Interviewer: The target is a TFIIS central domain-containing protein from Amniota: MRRHLDPEVACLAKEVRTEWKTFFEKHLDRPSIEVRSDPKTESFRKNAQKLLSEALELKMDHLLVENIERETFHLCSRLINGPYRRTVRALVFTLKHRAEIREQVKSGALPVGTFVQTHKK

The starting binder is a nanobody: QVQLQESGGGLVQPGGSLRLSCAASGFTFDEISVNWVRQAPGEGREWVSSISDGKGNAYYADSVKGRFTIARDNVKNTLYLLMDSLKSDDTAVYYCARPNYYRYDYGNNVFSWGQGTQVTVSS

Modelled complex:
């Protein structure tokens, strides 16, 4: 790549790589937010998937179950926090008790992102 | 390669009956809720009926309750719509559709669609 580029384009590519490296060094040095270890975070996420799968009457590895949980995690800043736990409980409650909404989610009539966003707590 | 192909449409008089079929391939049919959706001339698409995964619970739009029956055959990977007491308002292209379960993906990517089958109810 660099051998094929004029000098200005090659310089820009080097600047982008330098900015990327600097960004990582700054963020690696920051005090972490209290984020649980990856195994602990994954345990909470697996439990959420289990609850969602039971409410949907689907397998835990079903794409719908995974995508509902992934959207919830994403909307809660990728943290196992109060909003994450409250949102999971709200979603599970709705899926268990509102059969019409459960079928709308399963049929695709209610998209995953819309469903999760409207239940964010 | 998700494939959905509808058949069984045709011309029928008011009060008549038709059975639509949708042959499905390229996915695990029994794990997915599947839908019938129709589009009348000059109109948007209208949800008609859904059947959940497995042997499934059936759900219907108010406009077709008591007249239409959805069923699935998970051995033949086929979705059915039995239409009774047909009215002129039922004239439309009927599609089967399966959800893709993508997050917010592009409007027309929410479902995979068949090519449709024409139902015409005319005296």
């Amino acid at each position: 790549m660099r051998r094929h580029l004029d000098p200005e384009v090659a310089c820009l590519a080097k600047e982008v790589r330098t900015e990327w490296k600097t960004f990582f060094e700054k963020h690696l040095d920051r005090p972490s937010i209290e984020v649980r270890s990856d195994p602990k975070t994954e345990s909470f996420r697996k439990n959420a998937q289990k609850l969602l799968s039971e409410a949907l009457e689907l397998k835990m590895d079903h794409l719908l179950v995974e995508n509902i949980e992934r959207e919830t995690f994403h909307l809660c800043s990728r943290l196992i926090n109060g909003p994450y736990r409250r949102t999971v409980r709200a979603l599970v409650f709705t899926l268990k008790h509102r059969a019409e909404i459960r079928e709308q989610v399963k049929s695709g009539a209610l998209p995953v992102g819309t469903f999760v966003q409207t239940h964010k707590k | 390669q998700v494939q959905l192909q509808e058949s069984g449409g045709g011309l029928v008089q008011p009060g008549g009956s038709l059975r639509l079929s949708c042959a499905a391939s390229g996915f695990t049919f029994d794990e997915i809720s599947v839908n019938w959706v129709r589009q009348a001339p000059g109109e948007g698409r209208e949800w008609v009926s859904s059947i959940s995964d497995g042997k499934g619970n059936a759900y219907y739009a108010d406009s077709v309750k008591g007249r239409f029956t959805i069923a699935r055959d998970n051995v033949k990977n086929t979705l059915y719509l039995l239409m009774d007491s047909l009215k002129s308002d039922d004239t439309a292209v009927y599609y089967c559709a399966r959800p893709n379960y993508y997050r917010y993906d592009y409007g027309n990517n929410v479902f995979s669609w068949g090519q449709g089958t024409q139902v015409t109810v005319s005296s």

Where do they meet?

Designer: On a largely helical surface that includes target Lys59, His62, Leu63 and Leu64, and the stretch from Glu103 to Gly113. Numbering is sequential along each chain, with no antibody scheme. All structures and binding outcomes here are computed predictions, not measurements.

Interviewer: Binder Phe111, in CDR3, rests against target Gly108. Would changing phenylalanine 111 to valine weaken binding?

Designer: Yes, predicted binding is far weaker, and the design has no reliable pose. Glycine leaves the target backbone exposed, and valine may be too short to cover it as a flat ring can.

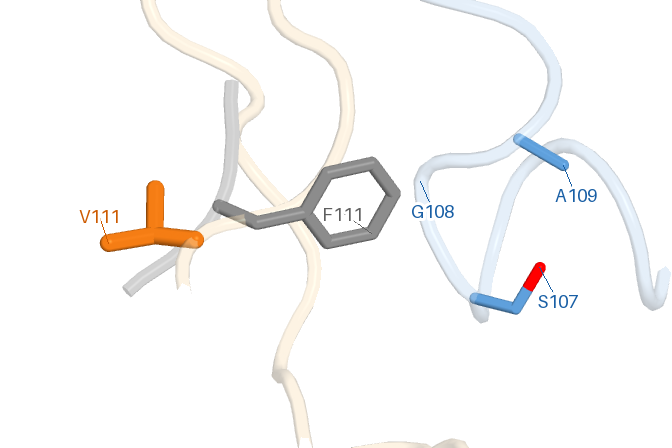
Phenylalanine 111 to valine, with the old side chain gray, the new one orange, and target Ser107, Gly108 and Ala109 blue. Dashes in these pictures mark polar contacts in a single prediction; a bond that most other predictions lack is treated as absent in the text.

Interviewer: In CDR1, Ser33 sits against target Lys106 and Ser107. Does serine 33 to glycine loosen the binder's hold?

Designer: Yes, the modelled hold is greatly reduced. No dependable structure emerges, but losing the side chain could remove a close fit and make the loop floppier.

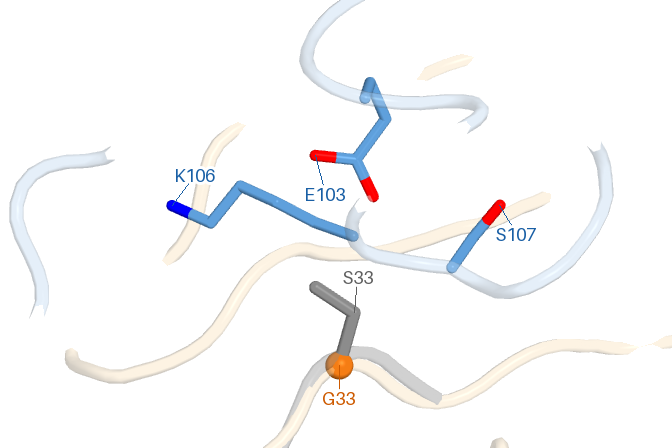
Serine 33 to glycine, with target Glu103, Lys106 and Ser107.

Interviewer: Binder Asn35 hydrogen-bonds to the backbone of target Ser107. Should asparagine 35 to histidine go into affinity maturation?

Designer: No, it is predicted to undermine binding severely. Its contacts are uncertain, though a bulkier ring probably cannot reproduce the amide's hydrogen-bond geometry.

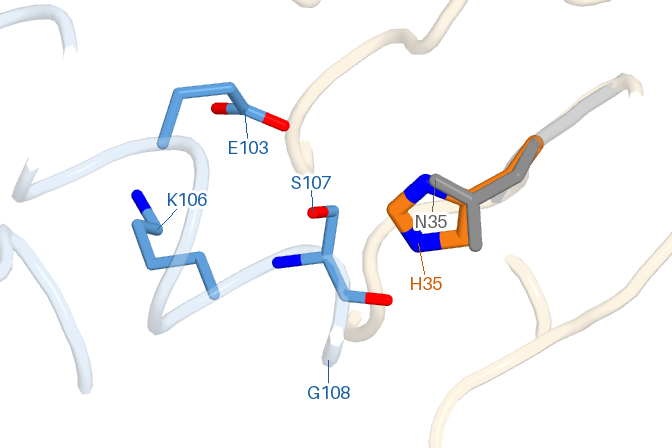
Asparagine 35 to histidine, with target Glu103, Lys106, Ser107 and Gly108.

Interviewer: Asp53, in CDR2, forms a salt bridge with target Lys106. What consequence does aspartate 53 to glutamine have?

Designer: Computed binding becomes much weaker, and the binder cannot be placed with confidence. Glutamine is longer and neutral, so the lost charge pairing is the likely cause.

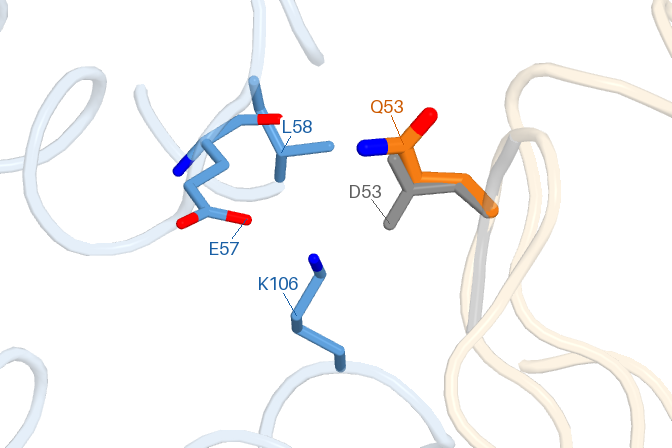
Aspartate 53 to glutamine, with target Glu57, Leu58 and Lys106.

Interviewer: CDR3's Tyr104 lies against target Gly113. Is the tyrosine 104 to threonine design going to bind worse?

Designer: No, about equally in the prediction. The binder shifts and threonine makes no lasting target contact, which suggests the ring's contact is dispensable. The starting design remains the incumbent, the best so far.

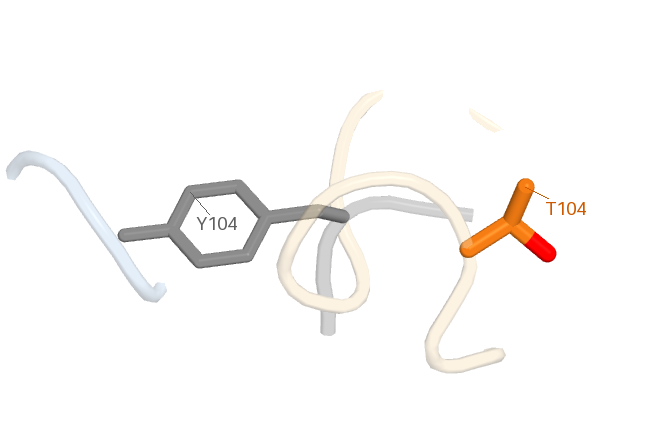
Tyrosine 104 to threonine, with no target residue near enough to draw.

Interviewer: Binder Asn100 only grazes target Leu63. What's the effect of asparagine 100 to valine?

Designer: Negative, by prediction. There is no trustworthy pose, and so faint a contact explains little. A branched, nonpolar side chain may suit this part of CDR3 poorly.

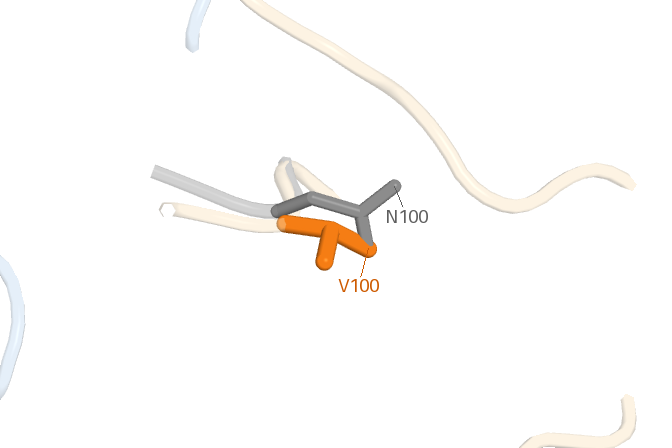
Asparagine 100 to valine, with no target residue within drawing range.

Interviewer: Ile32, in CDR1, just brushes target His62. Would the isoleucine 32 to tyrosine design bind less well than the incumbent?

Designer: No, it is expected to bind better. The pose adjusts and tyrosine settles against target His62, plausibly because its longer, flat side chain offers the histidine more surface. This design becomes the incumbent.

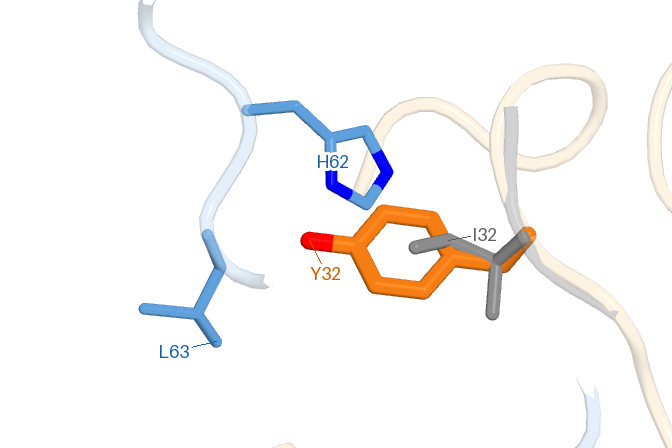
Isoleucine 32 to tyrosine, with target His62 and Leu63.

Interviewer: With Tyr32 in place, binder Asn100 lightly touches target Leu63 and Asn67. Does asparagine 100 to lysine reduce the hold?

Designer: No, the predicted hold becomes firmer. Lysine only skims the same residues, but the binder moves and its Tyr106 now meets target Lys21. The benefit may be indirect, with a flexible, polar side chain permitting a loop arrangement that valine does not, although the valine design also lacks Tyr32. Lys100 is carried forward.

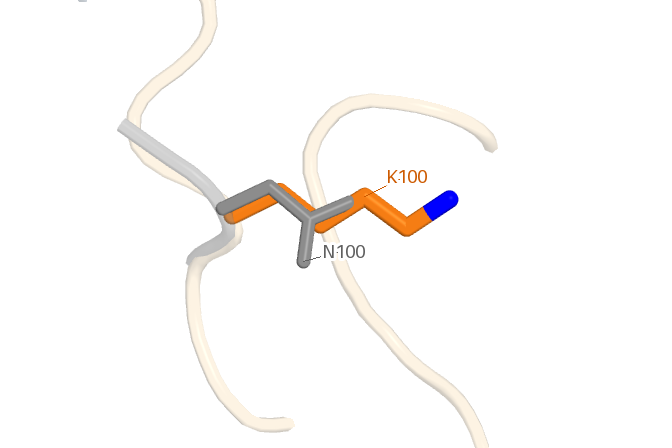
Asparagine 100 to lysine, with no target residue close enough to show.

Interviewer: Asn109, in CDR3, has no consistent contact with the target. Does asparagine 109 to tyrosine belong in affinity maturation?

Designer: No, modelled binding falls sharply, leaving no credible pose. The contacts don't explain it; perhaps the loop needs asparagine for its shape or has no room for a ring.

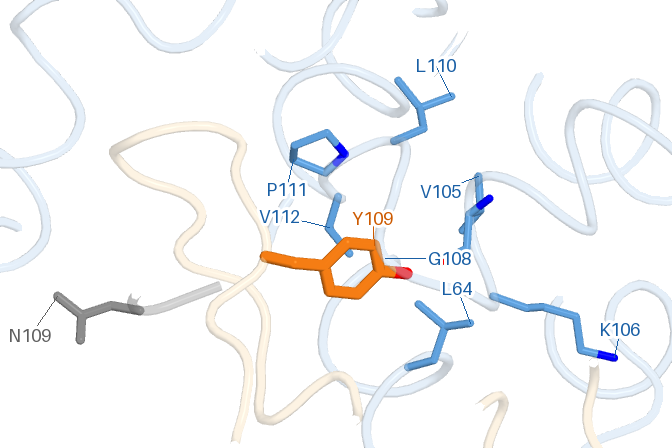
Asparagine 109 to tyrosine, with target residues including Leu64, Lys106, Pro111 and Val112.

Interviewer: Binder Asp105 makes glancing contact with target Arg17 and Pro111. What does aspartate 105 to tyrosine do to binding?

Designer: Binding is predicted to become far weaker. The pose changes and tyrosine finds no stable partner on the target. From this design alone, either added bulk or lost charge could be responsible.

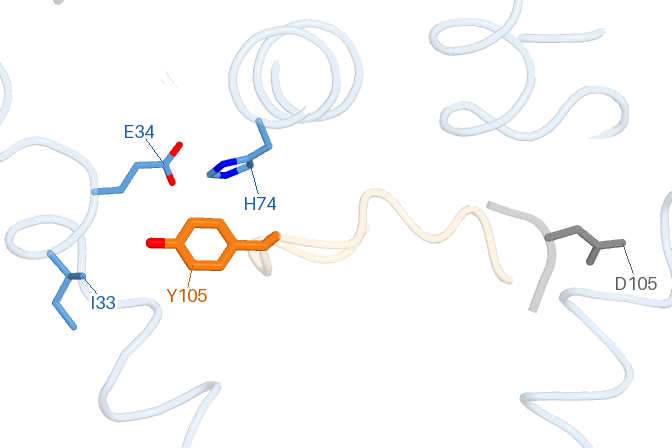
Aspartate 105 to tyrosine, with target Ile33, Glu34 and His74.

Interviewer: Arg98, near the base of CDR3, scarcely reaches target Leu63. Is arginine 98 to tyrosine going to make binding worse?

Designer: Yes, worse in the prediction. The new tyrosine keeps no hold on the target, and the interface rearranges. Binder Tyr102 moves against target His62, Leu63 and Leu64, while binder Tyr101 leaves His62 and Leu64, and binder Glu31 stops packing against target Lys59. Arginine may therefore help position the loops.

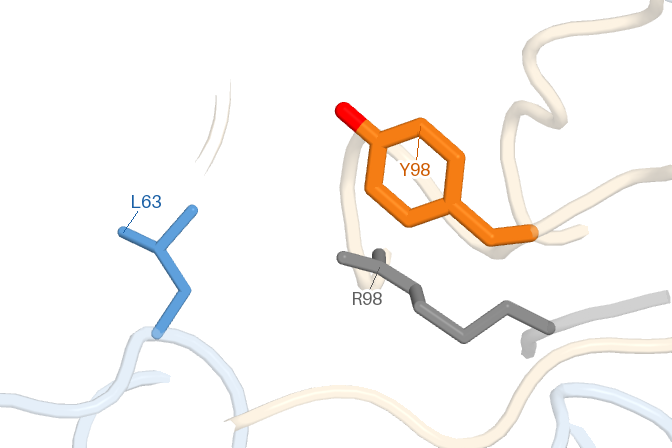
Arginine 98 to tyrosine, with target Leu63.

Interviewer: Back at binder Asp105, on the fringe of target Arg17 and Pro111, what's the effect of aspartate 105 to phenylalanine?

Designer: Strongly negative, as computed, with no reliable pose to inspect. Phenylalanine lacks tyrosine's hydroxyl, so that group is unlikely to be the problem. Both rings add bulk and remove a charge.

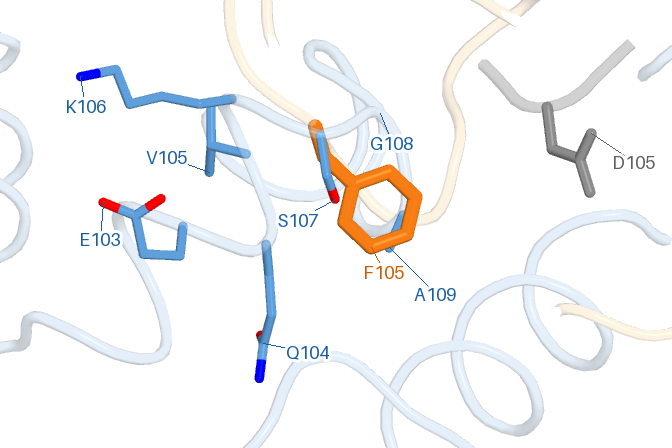
Aspartate 105 to phenylalanine, with the target stretch from Glu103 to Ala109.

Interviewer: Would a small replacement at that same lightly touching position, aspartate 105 to serine, bind less well than the incumbent?

Designer: Yes, it is predicted to bind far less well, and its placement is uncertain. Bulk alone cannot explain all three mutations. Each removes the carboxylate, which may stabilize CDR3 or attract target Arg17, though the sparse contacts don't settle the matter.

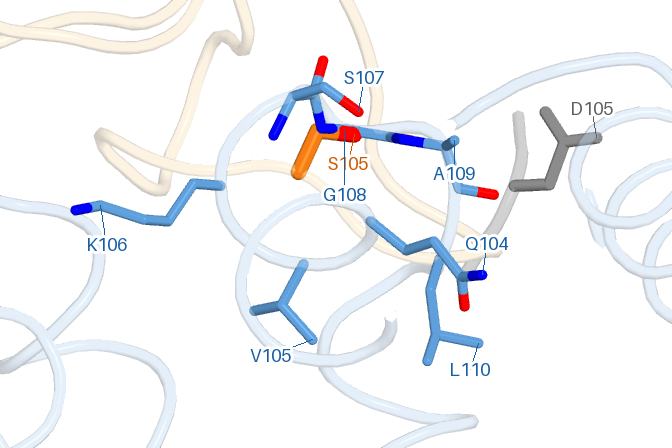
Aspartate 105 to serine, with the target stretch from Gln104 to Leu110.

Interviewer: Val110, in CDR3, makes no persistent target contact. Does valine 110 to tyrosine weaken the binder's grip?

Designer: No, the modelled grip tightens. Tyrosine lies against target Gly108 and Pro111 and hydrogen-bonds to the backbone of target Val112. A ring with a polar tip seems well suited to this exposed backbone, although the pose shifts and binder Ser33 loses its packing against target Ser107. Tyr110 joins the incumbent.

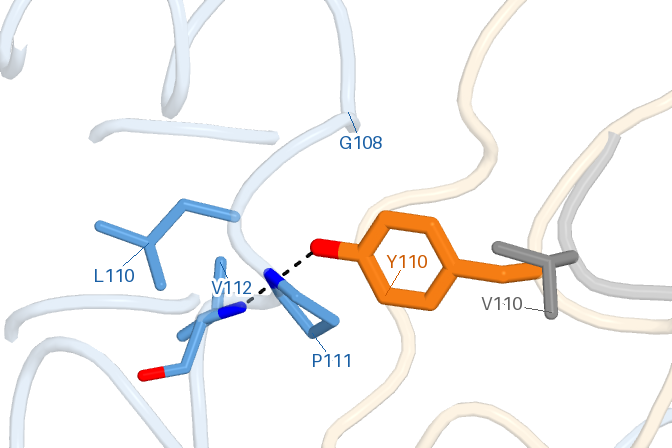
Valine 110 to tyrosine, with target Gly108, Leu110, Pro111 and Val112.

Interviewer: In that incumbent, binder Arg103 lies along target Glu71 and forms a salt bridge with it, while its backbone hydrogen-bonds to that of target Gly113. Should arginine 103 to tyrosine go forward?

Designer: No, it is expected to undermine binding. Tyrosine still rests on target Glu71, but the salt bridge and backbone bond disappear. In the altered pose, binder Tyr110 also loses its bond to target Val112. Packing apparently cannot replace those polar interactions.

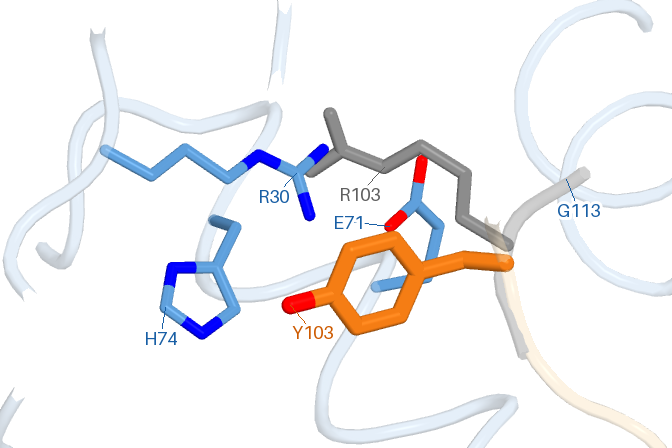
Arginine 103 to tyrosine, with target Arg30, Glu71, His74 and Gly113.

Interviewer: CDR1's Glu31 packs against target Lys59 and pairs with its charge, and its backbone hydrogen-bonds to target His62. What follows from glutamate 31 to aspartate?

Designer: Predicted binding is essentially unchanged. The pose moves and the shorter side chain gives up the packing, but the salt bridge and backbone bond survive, suggesting they matter more than length. The incumbent keeps glutamate.

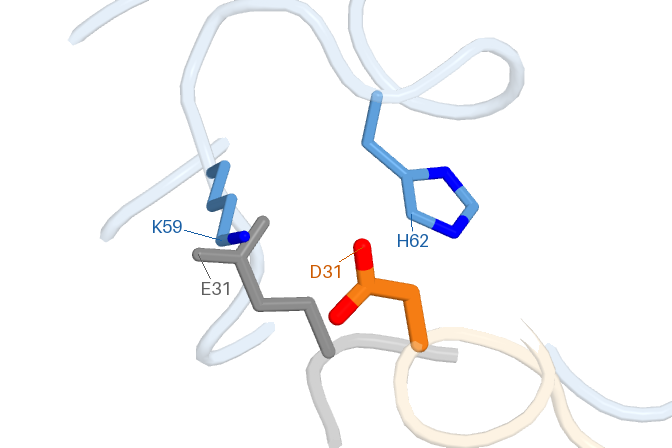
Glutamate 31 to aspartate, with target Lys59 and His62.

Interviewer: Which design ranks best overall?

Designer: The one combining isoleucine 32 to tyrosine, asparagine 100 to lysine and valine 110 to tyrosine. It is predicted to bind far better than the start, with a confidently modelled interface.

Its sequence is: QVQLQESGGGLVQPGGSLRLSCAASGFTFDEYSVNWVRQAPGEGREWVSSISDGKGNAYYADSVKGRFTIARDNVKNTLYLLMDSLKSDDTAVYYCARPKYYRYDYGNNYFSWGQGTQVTVSS

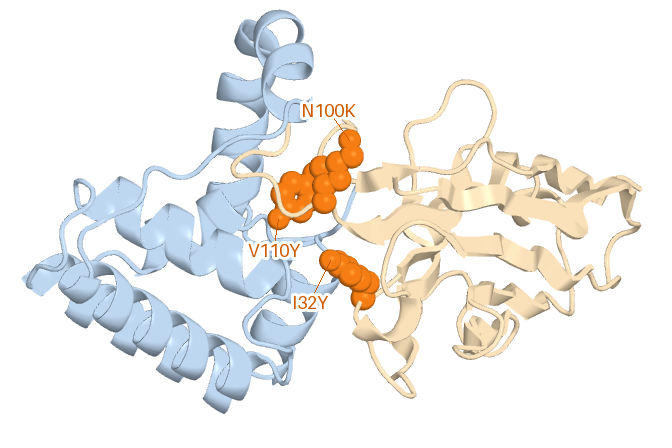
The whole final complex, with the target pale blue, the binder pale orange, and binder Tyr32, Lys100 and Tyr110 as orange spheres.

Interviewer: What does this target want from a binder?

Designer: The predictions favor aromatic rings where they can lie against the target: binder Tyr32 on target His62, binder Phe111 on target Gly108, and binder Tyr110 across target Gly108 and Pro111. Binder Tyr101 covers target Leu63, Leu64, Lys106 and Val112, with binder Tyr59 and Pro99 adding packing, though no mutation tests those three.

They also favor matched charges: binder Asp53 for target Lys106, binder Arg103 for target Glu71, and either acidic residue at binder position 31 for target Lys59. Elsewhere on the binder, they prefer a small serine at 33, a hydrogen-bonding asparagine at 35 and lysine at 100, while position 104 tolerates threonine.

They disfavor neutralizing binder Asp53 or Arg103, shrinking its Phe111, or treating its Arg98, Asp105 and Asn109 as free to change merely because they make little or no contact with the target.